# Mutating a nanobody against a fluoroacetyl-CoA thioesterase-like protein

The target was a fluoroacetyl-CoA-specific thioesterase-like domain-containing protein from the fungal order Mycosphaerellales, and the sequence used may represent only one domain. The binder was a 114-residue nanobody.

Target sequence: MAGGQLKDGTTLTSHFKVLESDLASVVSPDPTDVHARVLATPRVIAFMEMVSARMLVPHLAPGQLSVGVKVDDMTHSAATQVGKEVSVTATFLRKEGKKFLFDVVAADGAGEIGKARHERAIVDEERLMSGARKRAAGGSKI

Starting nanobody: QVQLVETGGGLVQPGGSLRLSCTASGFISSNDYMTWYRQAPGKQRELVAVIFGDNGETNYTDSVRGRFTISRDNTKNMVYLQMNSLKPEDTAVYYCNVGNSKSWGQGTQVTVSS

The two are predicted to dock like this:
């Protein structure tokens, strides 16, 4: 757990109250878009990434952070109104090379609302920013 | 730039309790996480506990789970570590941190000895 090796099958659950800033109508400010007043799919993805990242915090050296690499097979299958609580559970599956693989499930009081497969990598912040600047100058990818 | 000041360390008998405090000065986002680390002589600094700013959820290294409790007061930019059932192996200098900053305070010494 914290301070030790991250074991396959470890889970972490976090809870998020749906805020006005999380609604589809707010996430897409384009006046030609029509959205219901429910939790936006991009925010479900954000919650999924946050929980997965939190599981990695104990394994970060100073100056390191984790970054999202991939989100696969994402489904958002039910609507959740503002003010309701969403629980998100990440399960660490395994490490493949430098990537940490997660299964992530989101639920509200009525049941599951979404799921995805997620991959993260641990990187040094200064090296990440140097790579971004190099790409902007016509260099290689991160 | 964040400055960190740890207090509350001391000499305590095995089985005793201490409460550590950390004052963080400077700007701290409510979404930042705060941590306690410790470093015993001759060992690497290791994570002890973490608390997340937005929902208050916590995590602990296995050797302290059930004995230590991290908490925070966002209105005062403070984080605390309540240490119960202390053991000689808990002897270390304790440091707090905000996020995963490379900046450290002086730490506070905890010594658990008969």
């Amino acid at each position: 757990m914290a301070g030790g090796q991250l074991k396959d099958g470890t889970t972490l659950t976090s809870h998020f109250k749906v805020l006005e800033s999380d609604l589809a109508s707010v996430v897409s400010p384009d006046p030609t878009d029509v959205h219901a007043r429910v939790l936006a799919t991009p925010r479900v993805i954000a919650f999924m990434e946050m929980v997965s990242a939190r599981m990695l915090v104990p394994h970060l050296a100073p100056g390191q952070l984790s970054v999202g690499v991939k989100v696969d097979d994402m489904t958002h299958s039910a609507a959740t109104q503002v003010g309701k609580e969403v629980s998100v559970t990440a399960t660490f599956l395994r490490k493949e090379g430098k990537k940490f693989l997660f299964d992530v499930v989101a639920a509200d009081g009525a049941g599951e609302i979404g799921k995805a497969r997620h991959e993260r990598a641990i990187v040094d912040e200064e090296r990440l920013m140097s790579g971004a600047r190099k790409r902007a100058a016509g260099g290689s990818k991160i | 730039q964040v400055q960190l000041v740890e207090t509350g360390g001391g000499l305590v008998q095995p089985g005793g309790s201490l409460r550590l405090s950390c004052t963080a000065s400077g700007f701290i986002s409510s979404n930042d996480y705060m941590t306690w680390y410790r470093q015993a002589p001759g060992k690497q600094r290791e994570l002890v506990a973490v608390i997340f700013g937005d929902n208050g959820e916590t995590n602990y290294t296995d050797s302290v789970r059930g004995r230590f409790t991290i908490s925070r007061d966002n209105t005062k930019n403070m984080v605390y570590l309540q240490m119960n059932s202390l053991k000689p192996e808990d002897t270390a200098v304790y440091y707090c941190n905000v996020g995963n900053s490379k900046s450290w305070g002086q730490g506070t010494q905890v010594t658990v000895s008969s």

The site on the target included a helical face bearing M50, R54 and V57, a neighboring strand from L12 to F16, and a loop region from P58 to G63. Residues are numbered sequentially along each chain, without an antibody numbering scheme. All structures and binding effects here were computed, not measured, and may be mistaken.

At the start, the nanobody's CDR1 and CDR2 faced the target's helix and strand, while CDR3 met the loop. Each trial mutated the best design up to that point, called the reference.

## Trial 1: N100K + K102E

Here is what N100K + K102E did to the binder: it sharply lowered predicted affinity. In CDR3, N100 had hydrogen-bonded to the target backbone at A61, G63 and Q64, while K102 formed a salt bridge with the target's E126. The variant had no reliable pose. Lysine may have fitted poorly against the loop, and glutamate may have repelled E126.

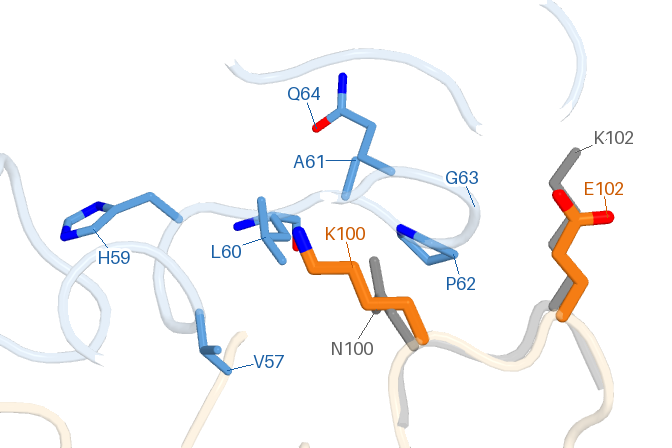
N100K + K102E overlaid on the earlier pose near target A61 to Q64, with old side chains gray, new ones orange and target residues blue. Here and below, any dashes link polar atoms that lie close in one sampled model; the text goes by what most predictions agree on, which may be fewer bonds.

## Trial 2: D54G + E57A

Swapping in D54G + E57A left a much weaker binder by prediction, with no dependable placement. Both acids sat in CDR2, where D54 paired with the target's R54 and E57 hydrogen-bonded to its S14 and H15. Glycine and alanine side chains could replace none of this, which probably left the loop poorly anchored.

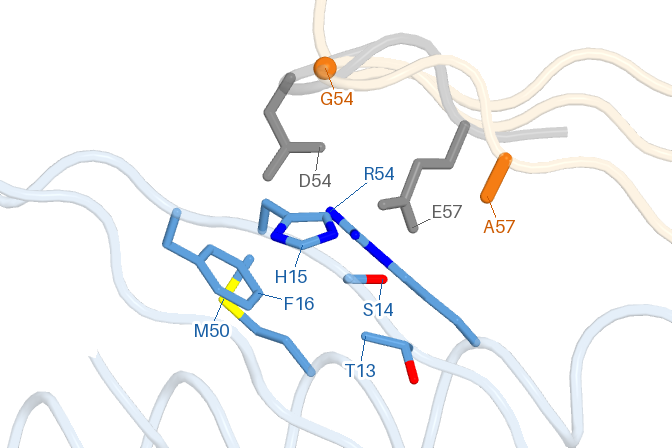
D54G + E57A beside target S14, H15 and R54.

## Trial 3: Y33I + D54S

I would call Y33I + D54S a heavy loser for predicted binding. Y33, in CDR1, had rested against the target's V57, and isoleucine lacked its broad ring. Serine also gave up the charge that had paired with the target's R54. Either loss could explain why no convincing complex emerged.

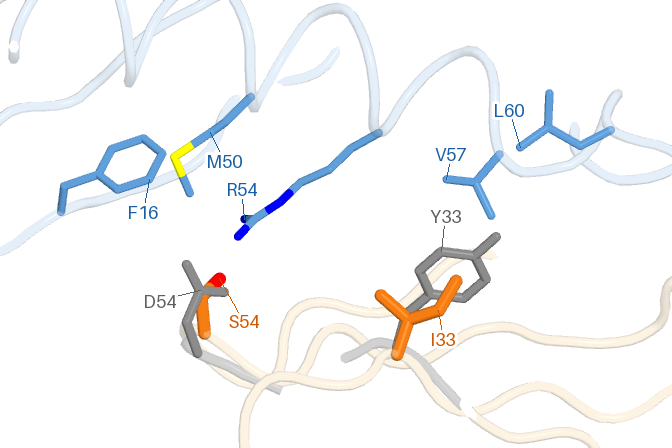
Y33I + D54S overlaid on the earlier pose near target R54 and V57.

## Trial 4: N59V

With N59V adopted, the target was predicted to be held more tightly. This CDR2 position only grazed the target's P58, both before and after. Elsewhere, the binder's V50 gained contact with the target's V57, and the binder's E57 lost a hydrogen bond to H15. A nonpolar side chain plausibly suited the proline's surroundings, though its direct contacts explained little. The variant became the reference.

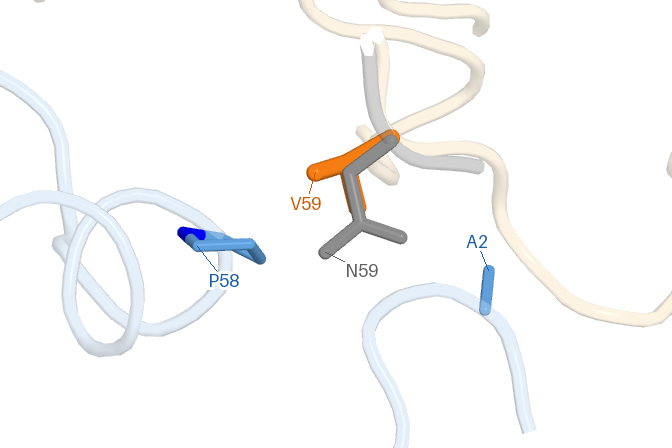
N59V near target A2 and P58.

## Trial 5: E57F

The effect of E57F on the binder was to lower its predicted affinity. The glutamate had touched and hydrogen-bonded to S14 on the target's strand, a bond phenylalanine could not make. The resulting pose was uncertain, suggesting that in this version of CDR2 the ring did not compensate for the lost polar contact.

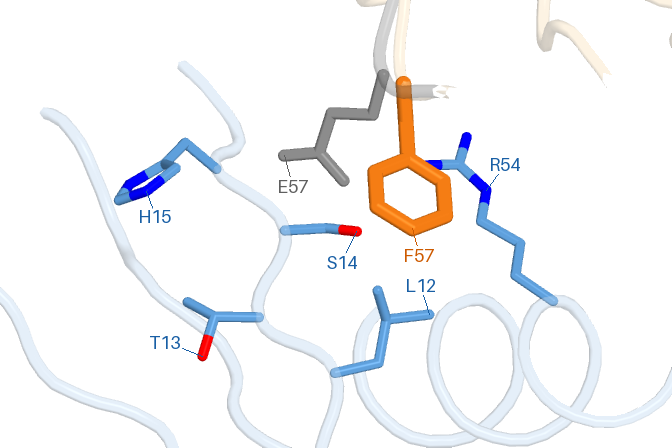
E57F beside target L12 to H15 and R54.

## Trial 6: F52V + E57Q

Once F52V + E57Q was swapped in, the binder came out far weaker in the prediction and could not be placed reliably. F52, in CDR2, had lain against the target's R54 and V57, and valine was probably too short to cover both. Glutamine could still hydrogen-bond in principle, but it lacked glutamate's charge and may have contributed.

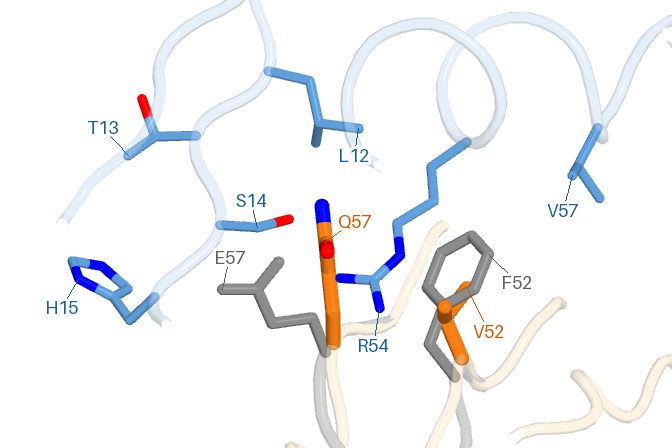
F52V + E57Q overlaid on the earlier pose near target S14, R54 and V57.

## Trial 7: F52I + N55K

F52I + N55K counted as a major loss for modelled binding, with no trustworthy pose. Isoleucine kept position 52 nonpolar but gave up the flat ring. N55, also in CDR2, had only brushed the target's S14, H15 and R54, and lysine there may have been repelled by the arginine.

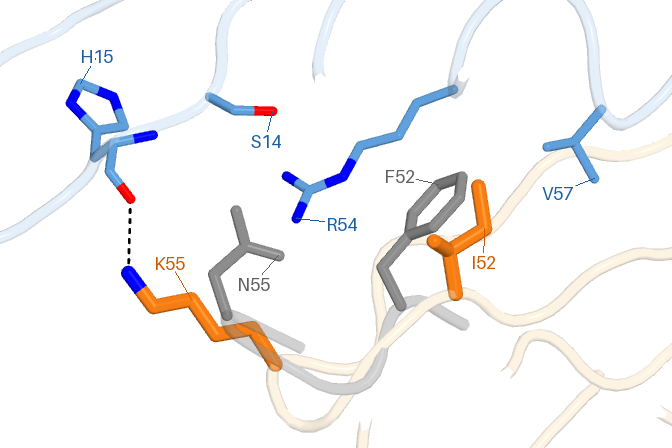
F52I + N55K near target S14, H15, R54 and V57.

## Trial 8: F52Y + S101V

Adopting F52Y + S101V was expected to loosen the hold on the target. Tyrosine kept the ring that had met the target's R54 and V57 but added a hydroxyl, which can be costly to bury. Valine replaced a CDR3 serine that scarcely reached the target's P62. With the pose unresolved, the cause remained open.

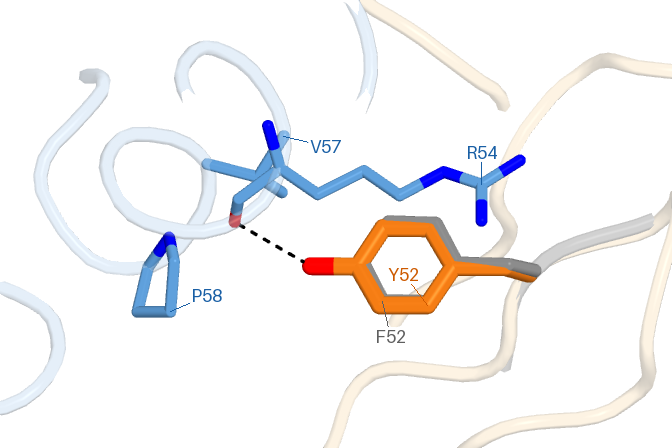
F52Y near target R54, V57 and P58.

## Trial 9: E57D + V59N

What E57D + V59N did to the binder was reduce its computed affinity. The shorter aspartate kept the hydrogen bond to the target's S14 but no longer packed against it. Asparagine lightly touched the target's M1 and P58. Undoing the favorable mutation of trial 4 was a likely cause, although the shorter acid could have shared the blame.

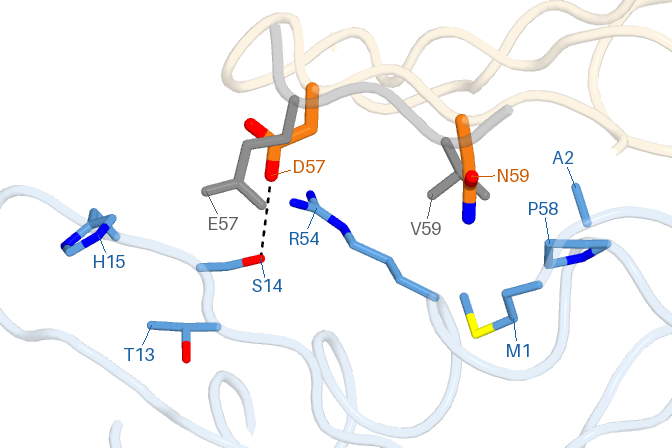
E57D + V59N near target M1, S14 and P58.

## Trial 10: Y33R + D54N

Bringing in Y33R + D54N gave a much weaker predicted binder that lacked a settled pose. Arginine put a charge where tyrosine had covered the target's nonpolar V57. Asparagine kept roughly the shape of aspartate but could not form a salt bridge with the target's R54. Both were plausible liabilities.

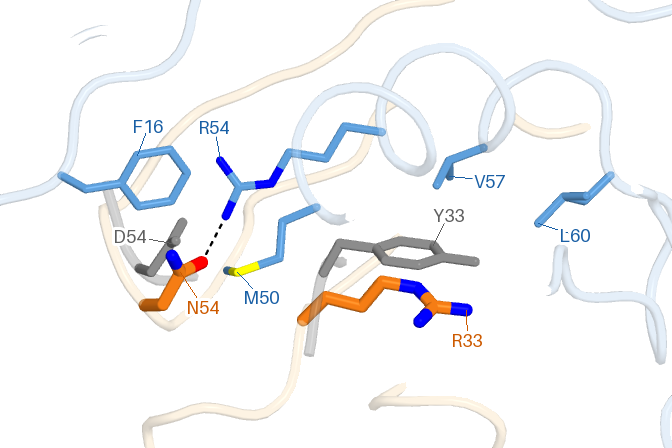
Y33R + D54N near target R54, V57 and L60.

## Trial 11: F52E + N100W

I would rate F52E + N100W a severe setback for predicted binding. Glutamate removed the ring from the target's R54 and V57, while tryptophan replaced a small amide that had hydrogen-bonded to the target's loop backbone. No credible pose remained, perhaps because the helix and loop contacts were disturbed together.

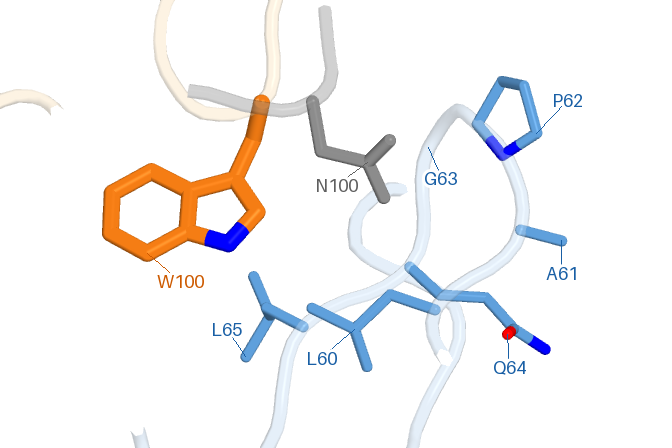
N100W overlaid on the earlier pose beside target L60 to L65.

## Trial 12: S101E

With S101E in place, the target was predicted to be held about equally tightly. Like serine, glutamate made only glancing contact with the target's P62. The neighboring N100 lost its hydrogen bond to the target's A61 backbone, gained one to E125, and settled against G63 and Q64. These changes apparently balanced out, and the mutation was not kept.

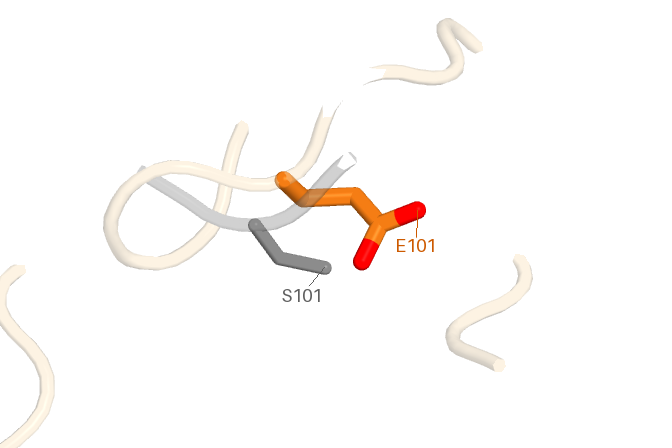
S101E, with no target residue close enough to be drawn.

## Trial 13: F52Q + V59T

As for what F52Q + V59T did, it cut predicted affinity steeply and left the binding mode unclear. Glutamine replaced the ring against the target's R54 and V57, and threonine introduced a hydroxyl near its P58. Both added polarity along a stretch that seemed to prefer nonpolar packing.

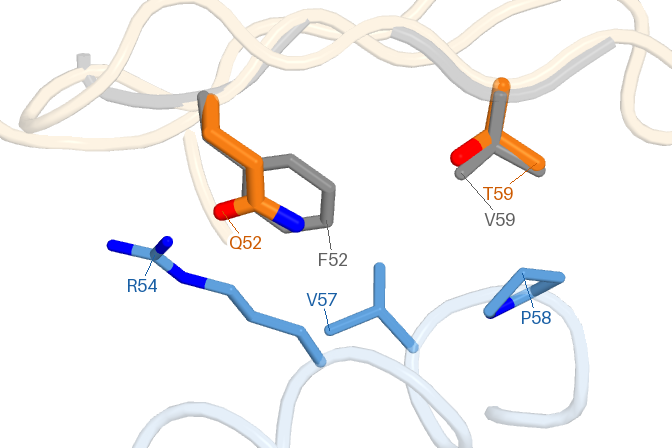
F52Q + V59T overlaid on the earlier pose near target R54, V57 and P58.

## Trial 14: Y33F + S101D

After Y33F + S101D was swapped in, the binder ended up weaker in the model, with a doubtful pose. Phenylalanine kept the ring that had met the target's V57 but dropped the hydroxyl. An acid at position 101 had just been tolerated, which cast some suspicion on Y33F, although aspartate need not behave like glutamate. The earlier contacts did not explain the loss.

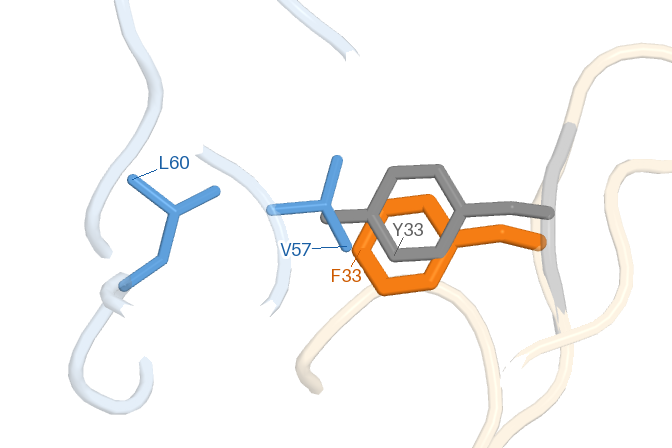
Y33F near target V57 and L60.

## Trial 15: S101N + K102T

I would call S101N + K102T a winner for predicted binding. N101 still only skimmed the target's P62. T102 kept the packing against P62 but gave up lysine's contact with G63 and salt bridge with E126, so that bridge appeared dispensable.

The binder's N100 gained contact with the target's G63 and traded its hydrogen bond to A61 for one to E125. A similar shift had brought no benefit in trial 12, so the contacts did not fully account for the gain. Both mutations entered the reference.

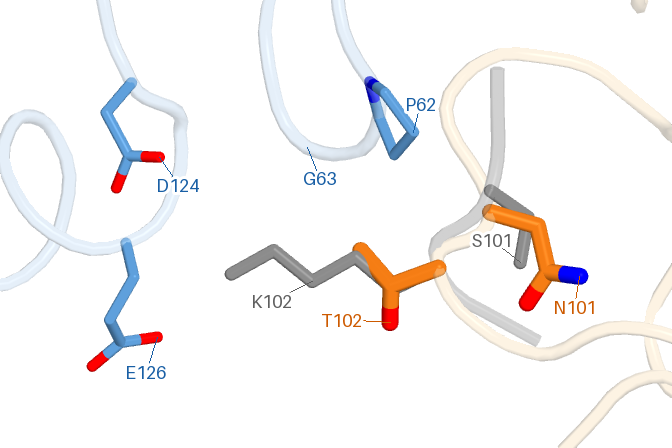
S101N + K102T near target P62, G63 and E126.

## Trial 16: N55D + V59I

On adopting N55D + V59I, the binder was expected to grip the target more tightly. D55 turned a marginal contact into a salt bridge with the target's R54. The larger I59 kept the packing that valine by then made with the target's P58 and also reached L12.

Meanwhile, the binder's E57 lost the bonds it had in the reference to the target's S14, H15 backbone and R54. D55 seemed to take over as the arginine's partner, though either mutation could have driven the gain. Both were carried forward.

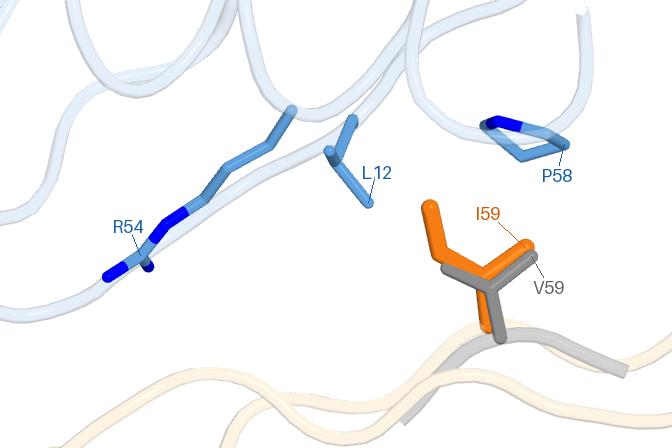
V59I near target L12, R54 and P58.

## Trial 17: Y33I + F52K

Here is how Y33I + F52K affected the binder: predicted affinity fell a long way, and no reliable pose was found. The pair removed both rings that had covered the target's V57 and put a positive charge near its R54. The improvements elsewhere apparently could not offset this.

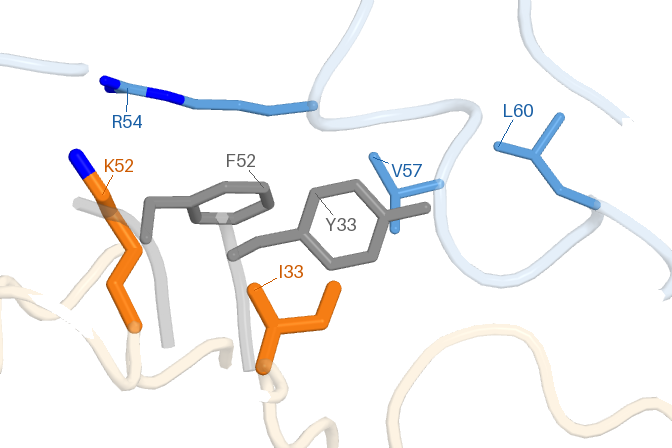
Y33I + F52K near target R54, V57 and L60.

## Trial 18: D54Y + E57F

Swapping in D54Y + E57F yielded a stronger predicted binder. By this point the binder's D54 had no consistent target contact, and its E57 merely rested on S14. Y54 now packed against the target's F16 and M50, while F57 lay against its L12 and R54.

E57F alone had been unfavorable in trial 5, when it cost a hydrogen bond, and earlier pairs that removed D54 had sacrificed a salt bridge. With D55 now pairing with the arginine, both positions were plausibly free to take rings. Their separate contributions were not tested, and both were kept.

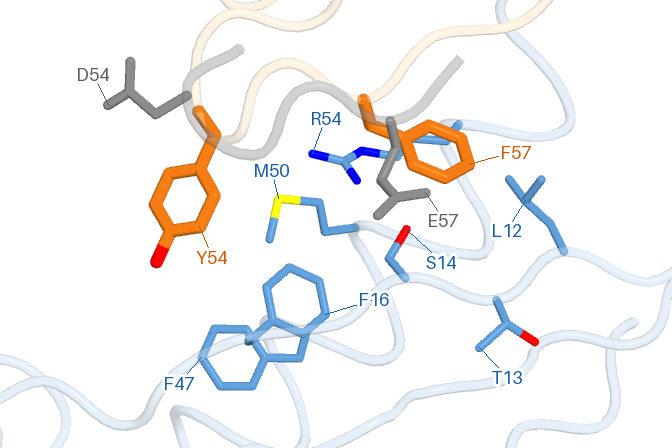
D54Y + E57F near target L12, F16, M50 and R54.

## The resulting design

The best design came from trial 18 and differed from the start by D54Y + N55D + E57F + N59I + S101N + K102T. Its predicted binding was far better than that of the starting nanobody, and its interface was modelled with confidence.

Final sequence: QVQLVETGGGLVQPGGSLRLSCTASGFISSNDYMTWYRQAPGKQRELVAVIFGYDGFTIYTDSVRGRFTISRDNTKNMVYLQMNSLKPEDTAVYYCNVGNNTSWGQGTQVTVSS

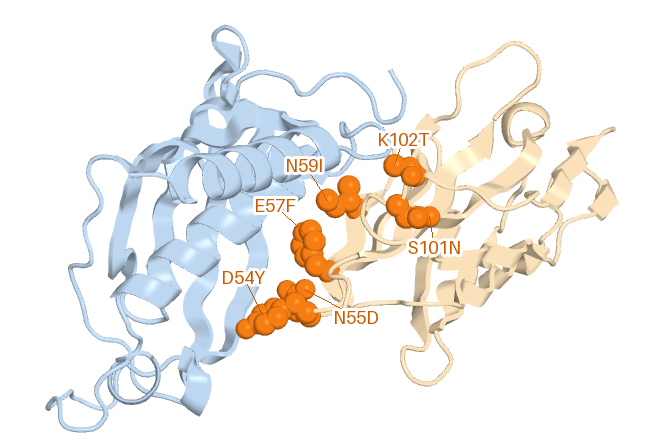
The final complex, with the target pale blue, the binder pale orange and side chains that differ from the start as orange spheres.

## What this target wants from a binder

The predictions favored nonpolar cover over the target's R54, V57 and P58. The binder's Y33, V50 and F52 covered the valine, with F52 also against the arginine, while framework L47 and I59 met the proline. Every variant that replaced Y33 or F52 fared worse, even with another aromatic residue, although each carried a second mutation.

They also favored an acidic partner for the target's R54, supplied in the end by D55. With that partner present, aromatic residues at binder positions 54 and 57 extended the interface to the target's F16, M50 and L12.

At the target's loop, the favored arrangement was a small amide, N100, hydrogen-bonding to the G63 and Q64 backbones and to E125, with a compact, uncharged T102 against P62. Position 101 made little direct contact and showed no clear requirement.

The predictions argued against losing the rings at binder positions 33 and 52, adding positive charge near the target's R54, enlarging N100, or making position 59 polar, though most of that evidence came from paired mutations. They also discouraged removing CDR2's acids while those still held the arginine or the strand.